Mutating a nanobody against a plasmid stabilization protein

The target is a plasmid stabilization protein from an Actinomycetota bacterium, possibly a single domain of it.

Target sequence: MIYKVVFKGTTLKQLNRLPKADKARINAAIELLKTNPVPPAAKKLRDRPGYRIRVGNYRIIYHFEKSEIQILILKISHRKNVYQIN

Starting nanobody, numbered sequentially along the chain: DVQLVESGGGLVQPGGSLRLSCAYSGSIDRFLIADWYRQAPGKERELVAGIIISLTGGADSTNYADSVKGRFTISRDSAKNTVYLQMNSLKPEDTAVYYCNAFLAARGRFDDYWGQGTQVTVSS

Computed backbone of the complex, before any changes:
């Protein structure tokens, strides 16, 4: 079963404006969600519907609808504190 | 814990070939992207070749820096947890420390991991 990805609000524009390498990493993580919407890397949100994955210094909030076979990308946010690779 | 270890570097004459290996180990949920970077003394680290793993059984997607197209080939052997860089027709300007980088899912996150590097020297 392969889920269809739907970007809500401004999230698609946000993604397309990111540095090329960051965009590639986030897209690769989202591709995994399409075949496995709750991978080991996913955490269920506390006190609200949805899930979170962390991709480097980015957090991606999403939800999936099994009946519509859709993944809804709800938020992409960035932590400003680290850009360096360890 | 995830570890990447490069091997296969060394000294070679111009026109020669080397094959670099990047072996990865540890508790990995999913391997997603592998890249080879290089850094010559006094220069910035540059992307040399990359491979994006197909999750649907199709062909992996590869990309190369213009300076190495047609001479270098990135590949992988998932059975051996290893990514390769075949370097043919080597030139003195290919002299650098080569680094393996992997983007993967492990331990609750998607993140990049780096090897320690392997020296490649192309000299007469």
């Amino acid at each position: 079963m392969i889920y269809k990805v739907v970007f809500k609000g401004t999230t698609l524009k946000q993604l397309n404006r990111l540095p090329k390498a960051d965009k590639a990493r986030i897209n690769a993580a989202i591709e995994l969600l399409k075949t496995n919407p709750v991978p080991p890397a996913a955490k269920k949100l506390r006190d609200r519907p949805g899930y979170r994955i962390r991709v480097g210094n980015y957090r991606i909030i999403y939800h999936f609808e099994k009946s519509e076979i859709q993944i809804l990308i709800l938020k992409i946010s960035h932590r400003k504190n680290v850009y360096q690779i360890n | 814990d995830v570890q990447l270890v490069e091997s296969g570097g060394g000294l070679v004459q111009p026109g020669g070939s080397l094959r670099l290996s990047c072996a990865y180990s540890g508790s990995i949920d999913r391997f997603l992207i592998a890249d080879w970077y290089r850094q010559a003394p006094g220069k910035e680290r540059e992307l040399v070749a990359g491979i994006i793993i197909s999750l649907t059984g199709g062909a992996d997607s590869t990309n190369y820096a213009d300076s190495v197209k047609g001479r270098f080939t990135i590949s992988r052997d998932s059975a051996k947890n290893t990514v390769y860089l075949q370097m043919n027709s080597l030139k003195p300007e290919d002299t650098a420390v080569y680094y393996c980088n992997a983007f993967l899912a492990a331990r609750g996150r998607f993140d990049d991991y780096w090897g320690q590097g392997t020296q490649v020297t192309v000299s007469s």

Every structure and every change in binding described here is a prediction, and none has been measured.

Mutant 1. Q: The baseline, meaning the best design so far, begins as the starting nanobody, whose CDR3 residue Asp111 just grazes target Gly56. What does Asp111 to Thr do? A: Computed binding goes down, so the baseline stays. Thr111 makes no lasting contact. Binder Ile33 gains a contact with target Ala24, but binder Arg109 stops resting against target Arg54. The aspartate may help position the loop, or its charge may suit this basic target.

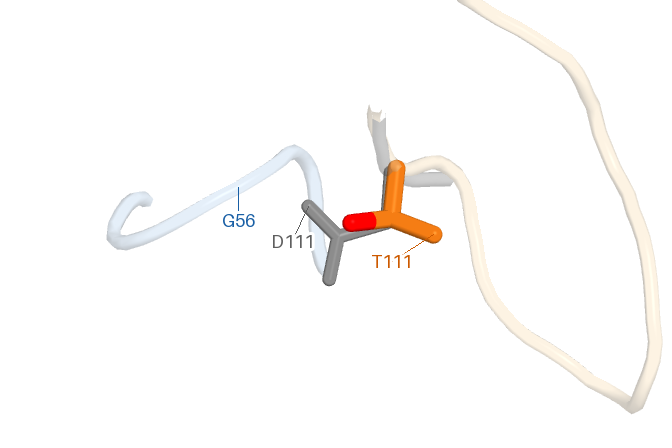
Asp111 to Thr beside target Gly56, with the old side chain in gray, the new one in orange and target residues in blue. Throughout, dashed lines are the polar contacts of just the one model drawn; only those that persist from model to model count as bonds in the text.

Mutant 2. Q: Binder Arg109, in CDR3, lies against target Arg54, bringing positive charges close together. How does Arg109 to Phe fare? A: The mutation is predicted to be harmful and is dropped. The nanobody can no longer be placed reliably on the target. Arginines can stack despite their charge, so this pairing may be more useful than it looks.

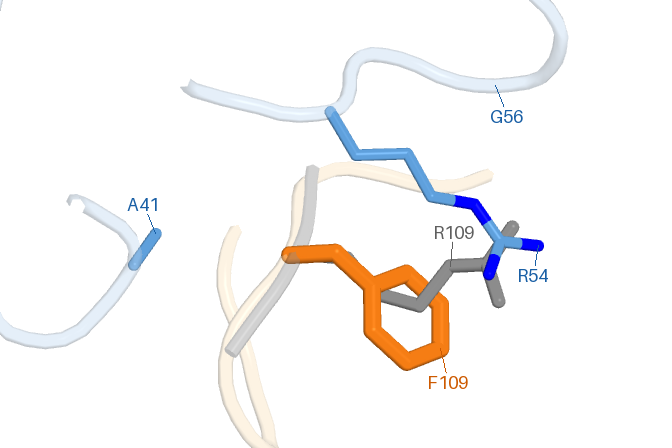
Arg109 to Phe, with target Ala41, Arg54 and Gly56.

Mutant 3. Q: The binder's Leu32, in CDR1, touches Ala28 on a target helix, and its Asp112, in CDR3, forms a salt bridge with target Arg25. What follows from Leu32 to Tyr with Asp112 to Glu? A: Computed binding goes down sharply, and neither is kept. The modelled arrangement becomes uncertain. Tyrosine may crowd the helix, or the longer glutamate may misalign the salt bridge.

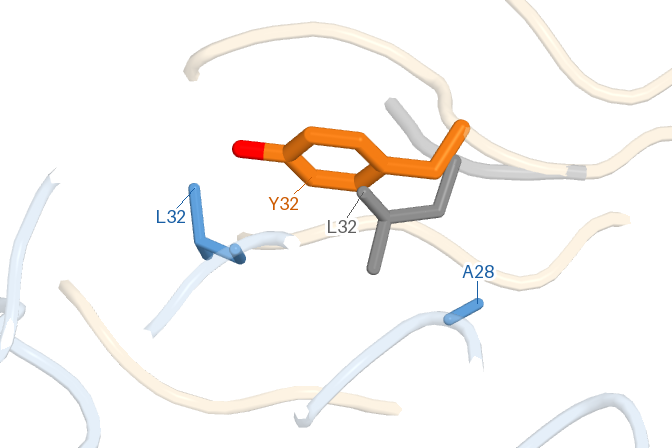
Leu32 to Tyr laid onto the baseline's pose, with target Ala28 and Leu32.

Mutant 4. Q: What about milder swaps, Leu32 to Val where the binder meets target Ala28, and Arg109 to Lys where it meets target Arg54? A: These are expected to hurt badly, and the baseline stands. No dependable binding geometry emerges. Valine has less reach than leucine, and lysine keeps the charge without arginine's flat tip, so either could spoil the fit.

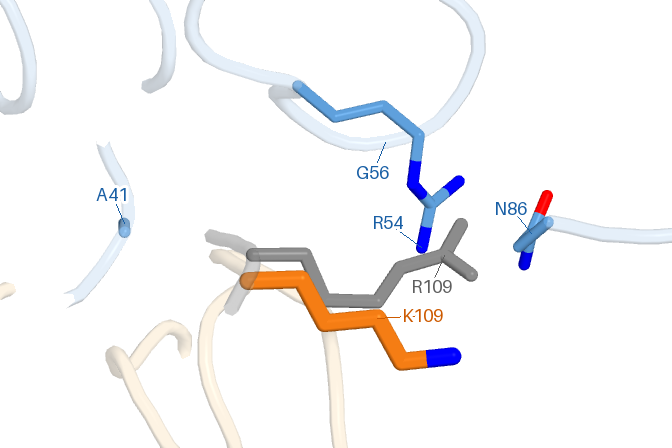
Arg109 to Lys, with target Ala41, Arg54, Gly56 and Asn86.

Mutant 5. Q: Binder Phe110, in CDR3, sits among target Ala29, Leu32, Ala41, Ile53 and Val55, while its backbone hydrogen-bonds to those of target Arg54 and Gly56. Its neighbour Asp111 skims that glycine. What happens with Phe110 to Asp plus Asp111 to Asn? A: The pair is predicted to be very harmful and is discarded. The complex has no clear predicted structure. Burying a charge in a hydrophobic pocket is the likelier cause, although Asn111 may contribute.

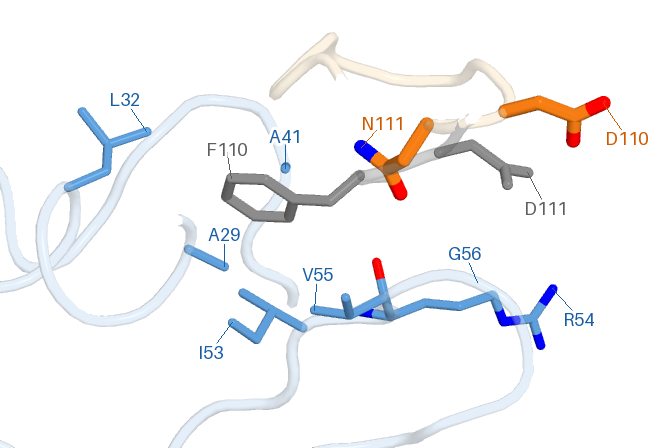
Phe110 to Asp and Asp111 to Asn laid onto the baseline's pose, with target residues including Ala29, Leu32, Ile53 and Val55.

Mutant 6. Q: Binder Leu32 touches target Ala28, and binder Phe103, in CDR3, covers target Arg25, Ala28 and Val55. What is the effect of Leu32 to Asn with Phe103 to His? A: Computed binding goes down steeply, leaving the baseline unchanged. The nanobody's position is now in doubt. Both replacements are more polar, which probably suits a surface of alanine and valine poorly.

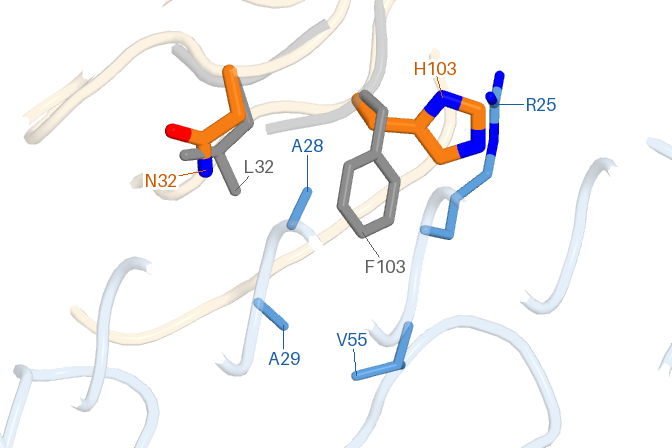
Phe103 to His and Leu32 to Asn laid onto the baseline's pose, with target Arg25, Ala28, Ala29 and Val55.

Mutant 7. Q: Binder Asp35, in CDR1, forms a salt bridge with target Arg25, and binder Leu55, in CDR2, leans on target Glu31 and Leu32. What comes of Asp35 to Ser with Leu55 to Ala? A: Computed binding goes up greatly, and this mutant becomes the baseline. Ser35 has no consistent partner on the target. Ala55 still touches target Glu31, and its backbone now hydrogen-bonds to target Thr35. The smaller residue may let CDR2 settle closer, and Asp35 may be dispensable because binder Asp112 also pairs with Arg25. The two contributions cannot be separated.

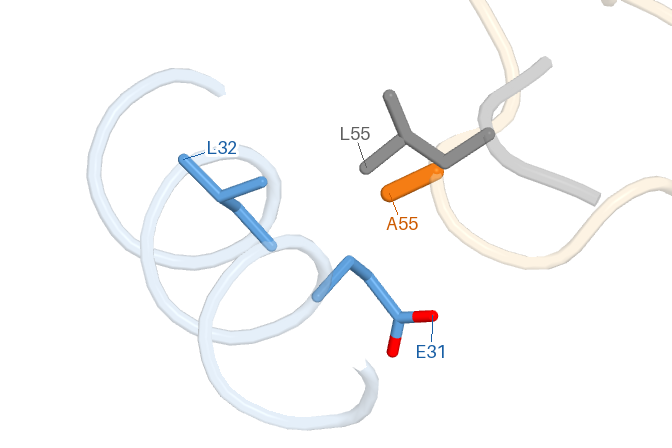
Leu55 to Ala, with target Glu31 and Leu32.

Mutant 8. Q: Binder Ala55 has those contacts with target Glu31 and Thr35, while binder Arg109 now lies near target Arg54 and Arg79 and hydrogen-bonds to the backbone of target Gly56. How do Ala55 to Gly and Arg109 to Tyr fare? A: They are expected to hurt a great deal and are not kept. The docking becomes unreliable. Glycine may loosen CDR2, and tyrosine may fail to reproduce arginine's hydrogen bond.

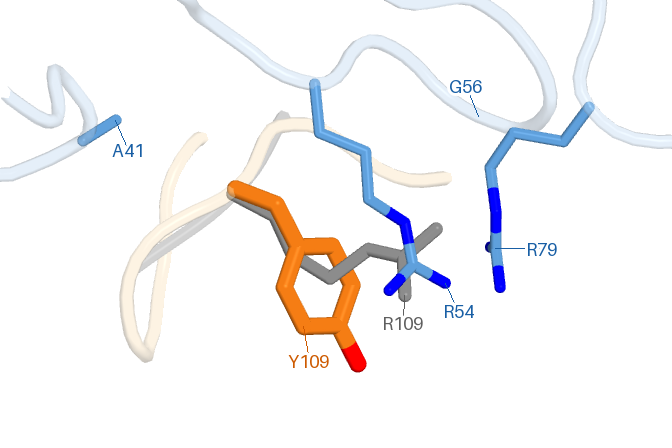
Arg109 to Tyr, with target Ala41, Arg54, Gly56 and Arg79.

Mutant 9. Q: Binder Arg30, in CDR1, rests against target Leu32, and binder Phe110 fills the pocket beside target Ile53 and Val55. What do Arg30 to Leu and Phe110 to Ile do? A: The combination is predicted to be strongly harmful, so the baseline holds. The model gives no trustworthy placement. Branched isoleucine may not fill the space of a flat ring, though losing Arg30 could also matter.

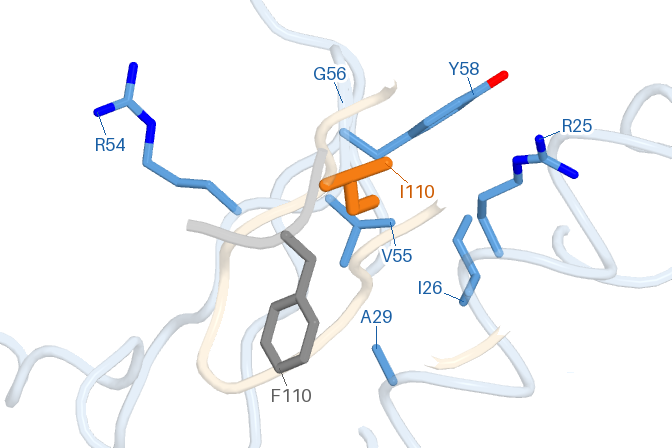
Phe110 to Ile laid onto the baseline's pose, with target residues including Ala29, Arg54, Val55 and Tyr58.

Mutant 10. Q: Binder Gly108, in CDR3, only brushes Ala41 in a target loop. What does Gly108 to Asp bring? A: It is expected to help and joins the baseline. Asp108 touches target Ala41 just as lightly, so contacts do not explain the gain. Aspartate may stiffen the loop or complement the target's positive charge.

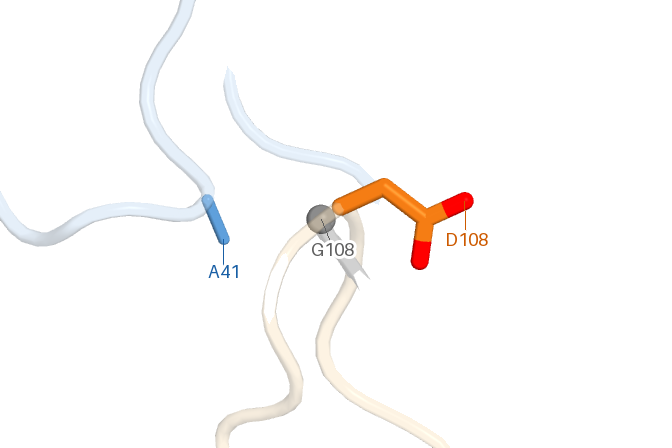
Gly108 to Asp, with target Ala41.

Mutant 11. Q: Binder Asp108 and Asp111 make glancing contact with target Ala41 and Gly56, respectively. What happens with Asp108 to Leu plus Asp111 to Lys? A: Computed binding goes down by a wide margin, and both aspartates stay. Leu108 merely skims target Pro40 and Ala41, and Lys111 finds no stable partner. Removing two negative charges and adding a positive one is probably unfavorable near a target rich in arginine and lysine.

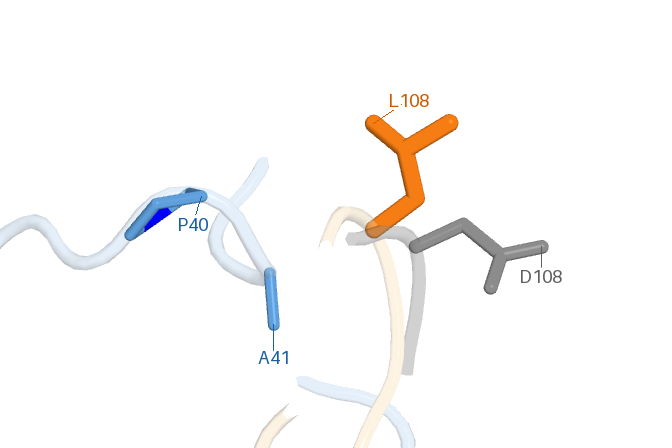
Asp108 to Leu, with target Pro40 and Ala41.

Mutant 12. Q: Binder Leu32 sits by target Ala28, and binder Phe103 spans target Arg25, Ala28 and Val55. What if Leu32 to Asn is paired with Phe103 to Leu? A: This is predicted to be very harmful and is set aside. The bound arrangement is poorly defined. Keeping position 103 hydrophobic does not rescue the Asn32 mutant, so the asparagine, the missing ring or both may be responsible.

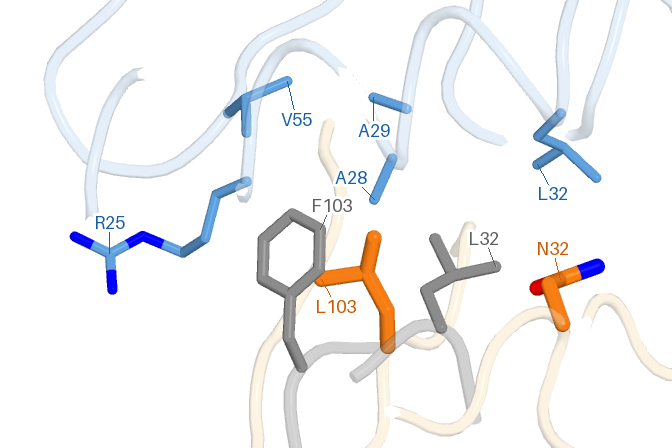
Phe103 to Leu and Leu32 to Asn, with target Arg25, Ala28, Ala29, Leu32 and Val55.

Mutant 13. Q: Neither binder Phe31, in CDR1, nor binder Ile52, in CDR2, keeps in contact with the target. What results from Phe31 to Leu with Ile52 to Val? A: The pair is predicted to be helpful, and both enter the baseline. The new residues also stay off the target, although binder Arg109 is no longer close to target Arg79. Direct contacts offer no explanation, but the smaller side chains may let the loops adjust and ease that repulsion.

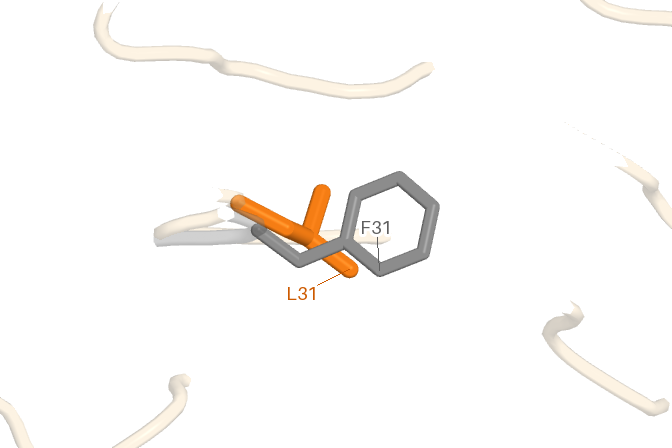
Phe31 to Leu, with no target residue close enough to be drawn.

Mutant 14. Q: Binder Thr56, in CDR2, nestles against target Ile2 and Thr35, while binder Asp108 grazes target Ala41. How do Thr56 to Ser and Asp108 to Gly fare? A: Computed binding goes down, and neither is adopted. Ser56, lacking threonine's methyl group, hardly reaches Ile2 and Thr35. Gly108 still grazes Ala41, but binder Arg107 loses a backbone hydrogen bond to it. Undoing the mutation from mutant 10 probably accounts for some of the loss.

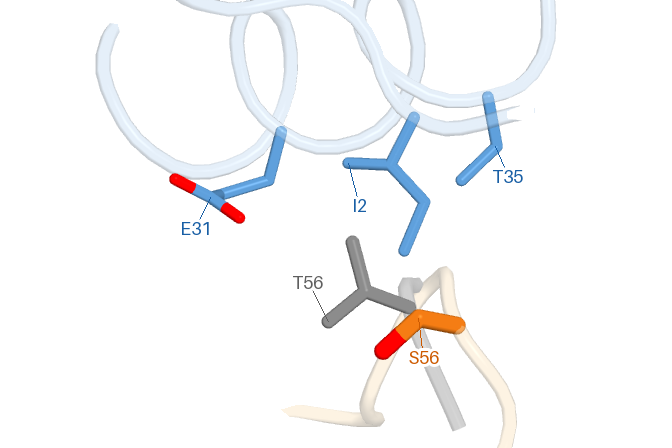
Thr56 to Ser, with target Ile2, Glu31 and Thr35.

Mutant 15. Q: Binder Ile33, in CDR1, touches target Ala28, and binder Asp112 has its salt bridge with target Arg25. What follows from Ile33 to Leu with Asp112 to Gly? A: Together they are expected to hurt severely, so the baseline remains. Leu33 contacts Arg25 instead, and Gly112 only brushes it. Binder Leu32 and Phe103 lose target Ala28, and binder Thr56 loses target Thr35. Contacts gained by binder Arg30 with target Leu32, and binder Phe110 with target Pro39, apparently cannot offset the lost salt bridge and shifted packing.

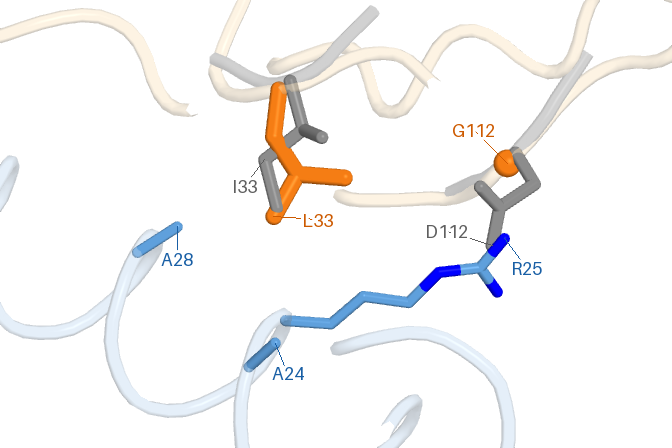
Ile33 to Leu and Asp112 to Gly, with target Ala24, Arg25 and Ala28.

Mutant 16. Q: Binder Arg107, in CDR3, shares a hydrogen bond with target Ala41, backbone to backbone. What does Arg107 to Gly do? A: It is predicted to be harmless but brings no clear gain, so Arg107 stays. Gly107 lacks the hydrogen bond and only skims target Pro40 and Ala41. Perhaps the bond matters little, or shedding a positive charge compensates for it.

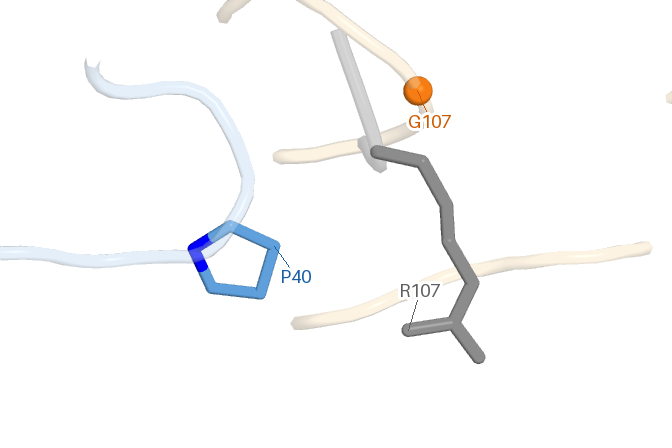
Arg107 to Gly, with target Pro40.

Mutant 17. Q: Binder Leu32 now touches both Ala28 and Leu32 of the target, and binder Phe110 occupies its pocket beside target Ile53 and Val55. What is the effect of Leu32 to Tyr with Phe110 to Asn? A: Computed binding goes down heavily, and the baseline is retained. The nanobody has no convincing placement. A small polar amide seems ill suited to the pocket, though Tyr32 may share the blame.

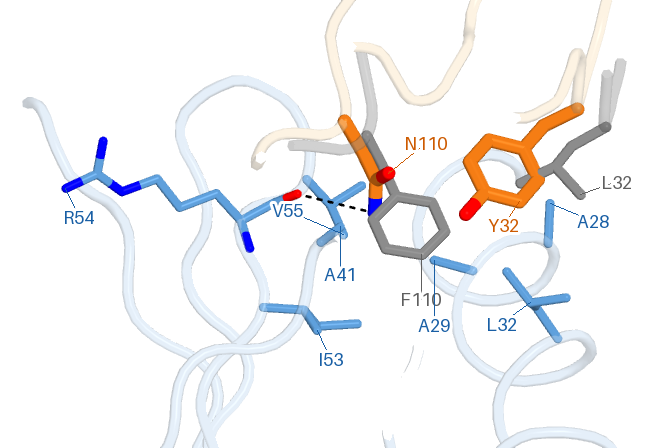
Phe110 to Asn and Leu32 to Tyr, with target residues including Ala28, Leu32, Ile53 and Val55.

The best design is mutant 13, which carries Phe31 to Leu, Asp35 to Ser, Ile52 to Val, Leu55 to Ala and Gly108 to Asp. Its computed binding is far above that of the start, and its interface is predicted with confidence.

Final sequence: DVQLVESGGGLVQPGGSLRLSCAYSGSIDRLLIASWYRQAPGKERELVAGIVISATGGADSTNYADSVKGRFTISRDSAKNTVYLQMNSLKPEDTAVYYCNAFLAARDRFDDYWGQGTQVTVSS

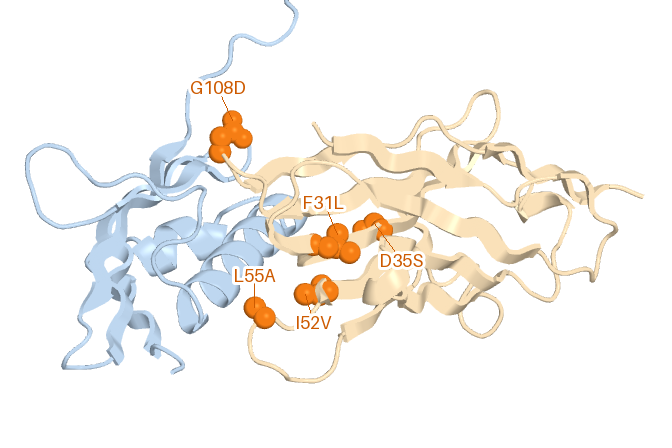
The whole final complex, with the target in pale blue, the binder in pale orange and side chains that differ from the start as orange spheres.

What does this target want from a binder? The predictions favor hydrophobic cover for its helix and adjoining strand. Binder Phe110 fills the pocket between them and pairs its backbone with target Arg54 and Gly56, while binder Leu32, Ile33 and Phe103 surround target Ala28. Every mutant that changes one of these fares much worse, though always with a second mutation present.

Around that core, the predictions favor binder Asp112 and Asn101 as polar partners for target Arg25, and Arg109 despite the like charge of target Arg54. In CDR2 they favor a small Ala55, tested together with Ser35, and Thr56 against target Ile2 and Thr35. Aspartates are preferred at binder positions 108 and 111, although they hardly touch the target. The changes to avoid, on these predictions, are polar or reshaped side chains in the hydrophobic core, replacement of Arg109, and loss of the acidic residues in CDR3.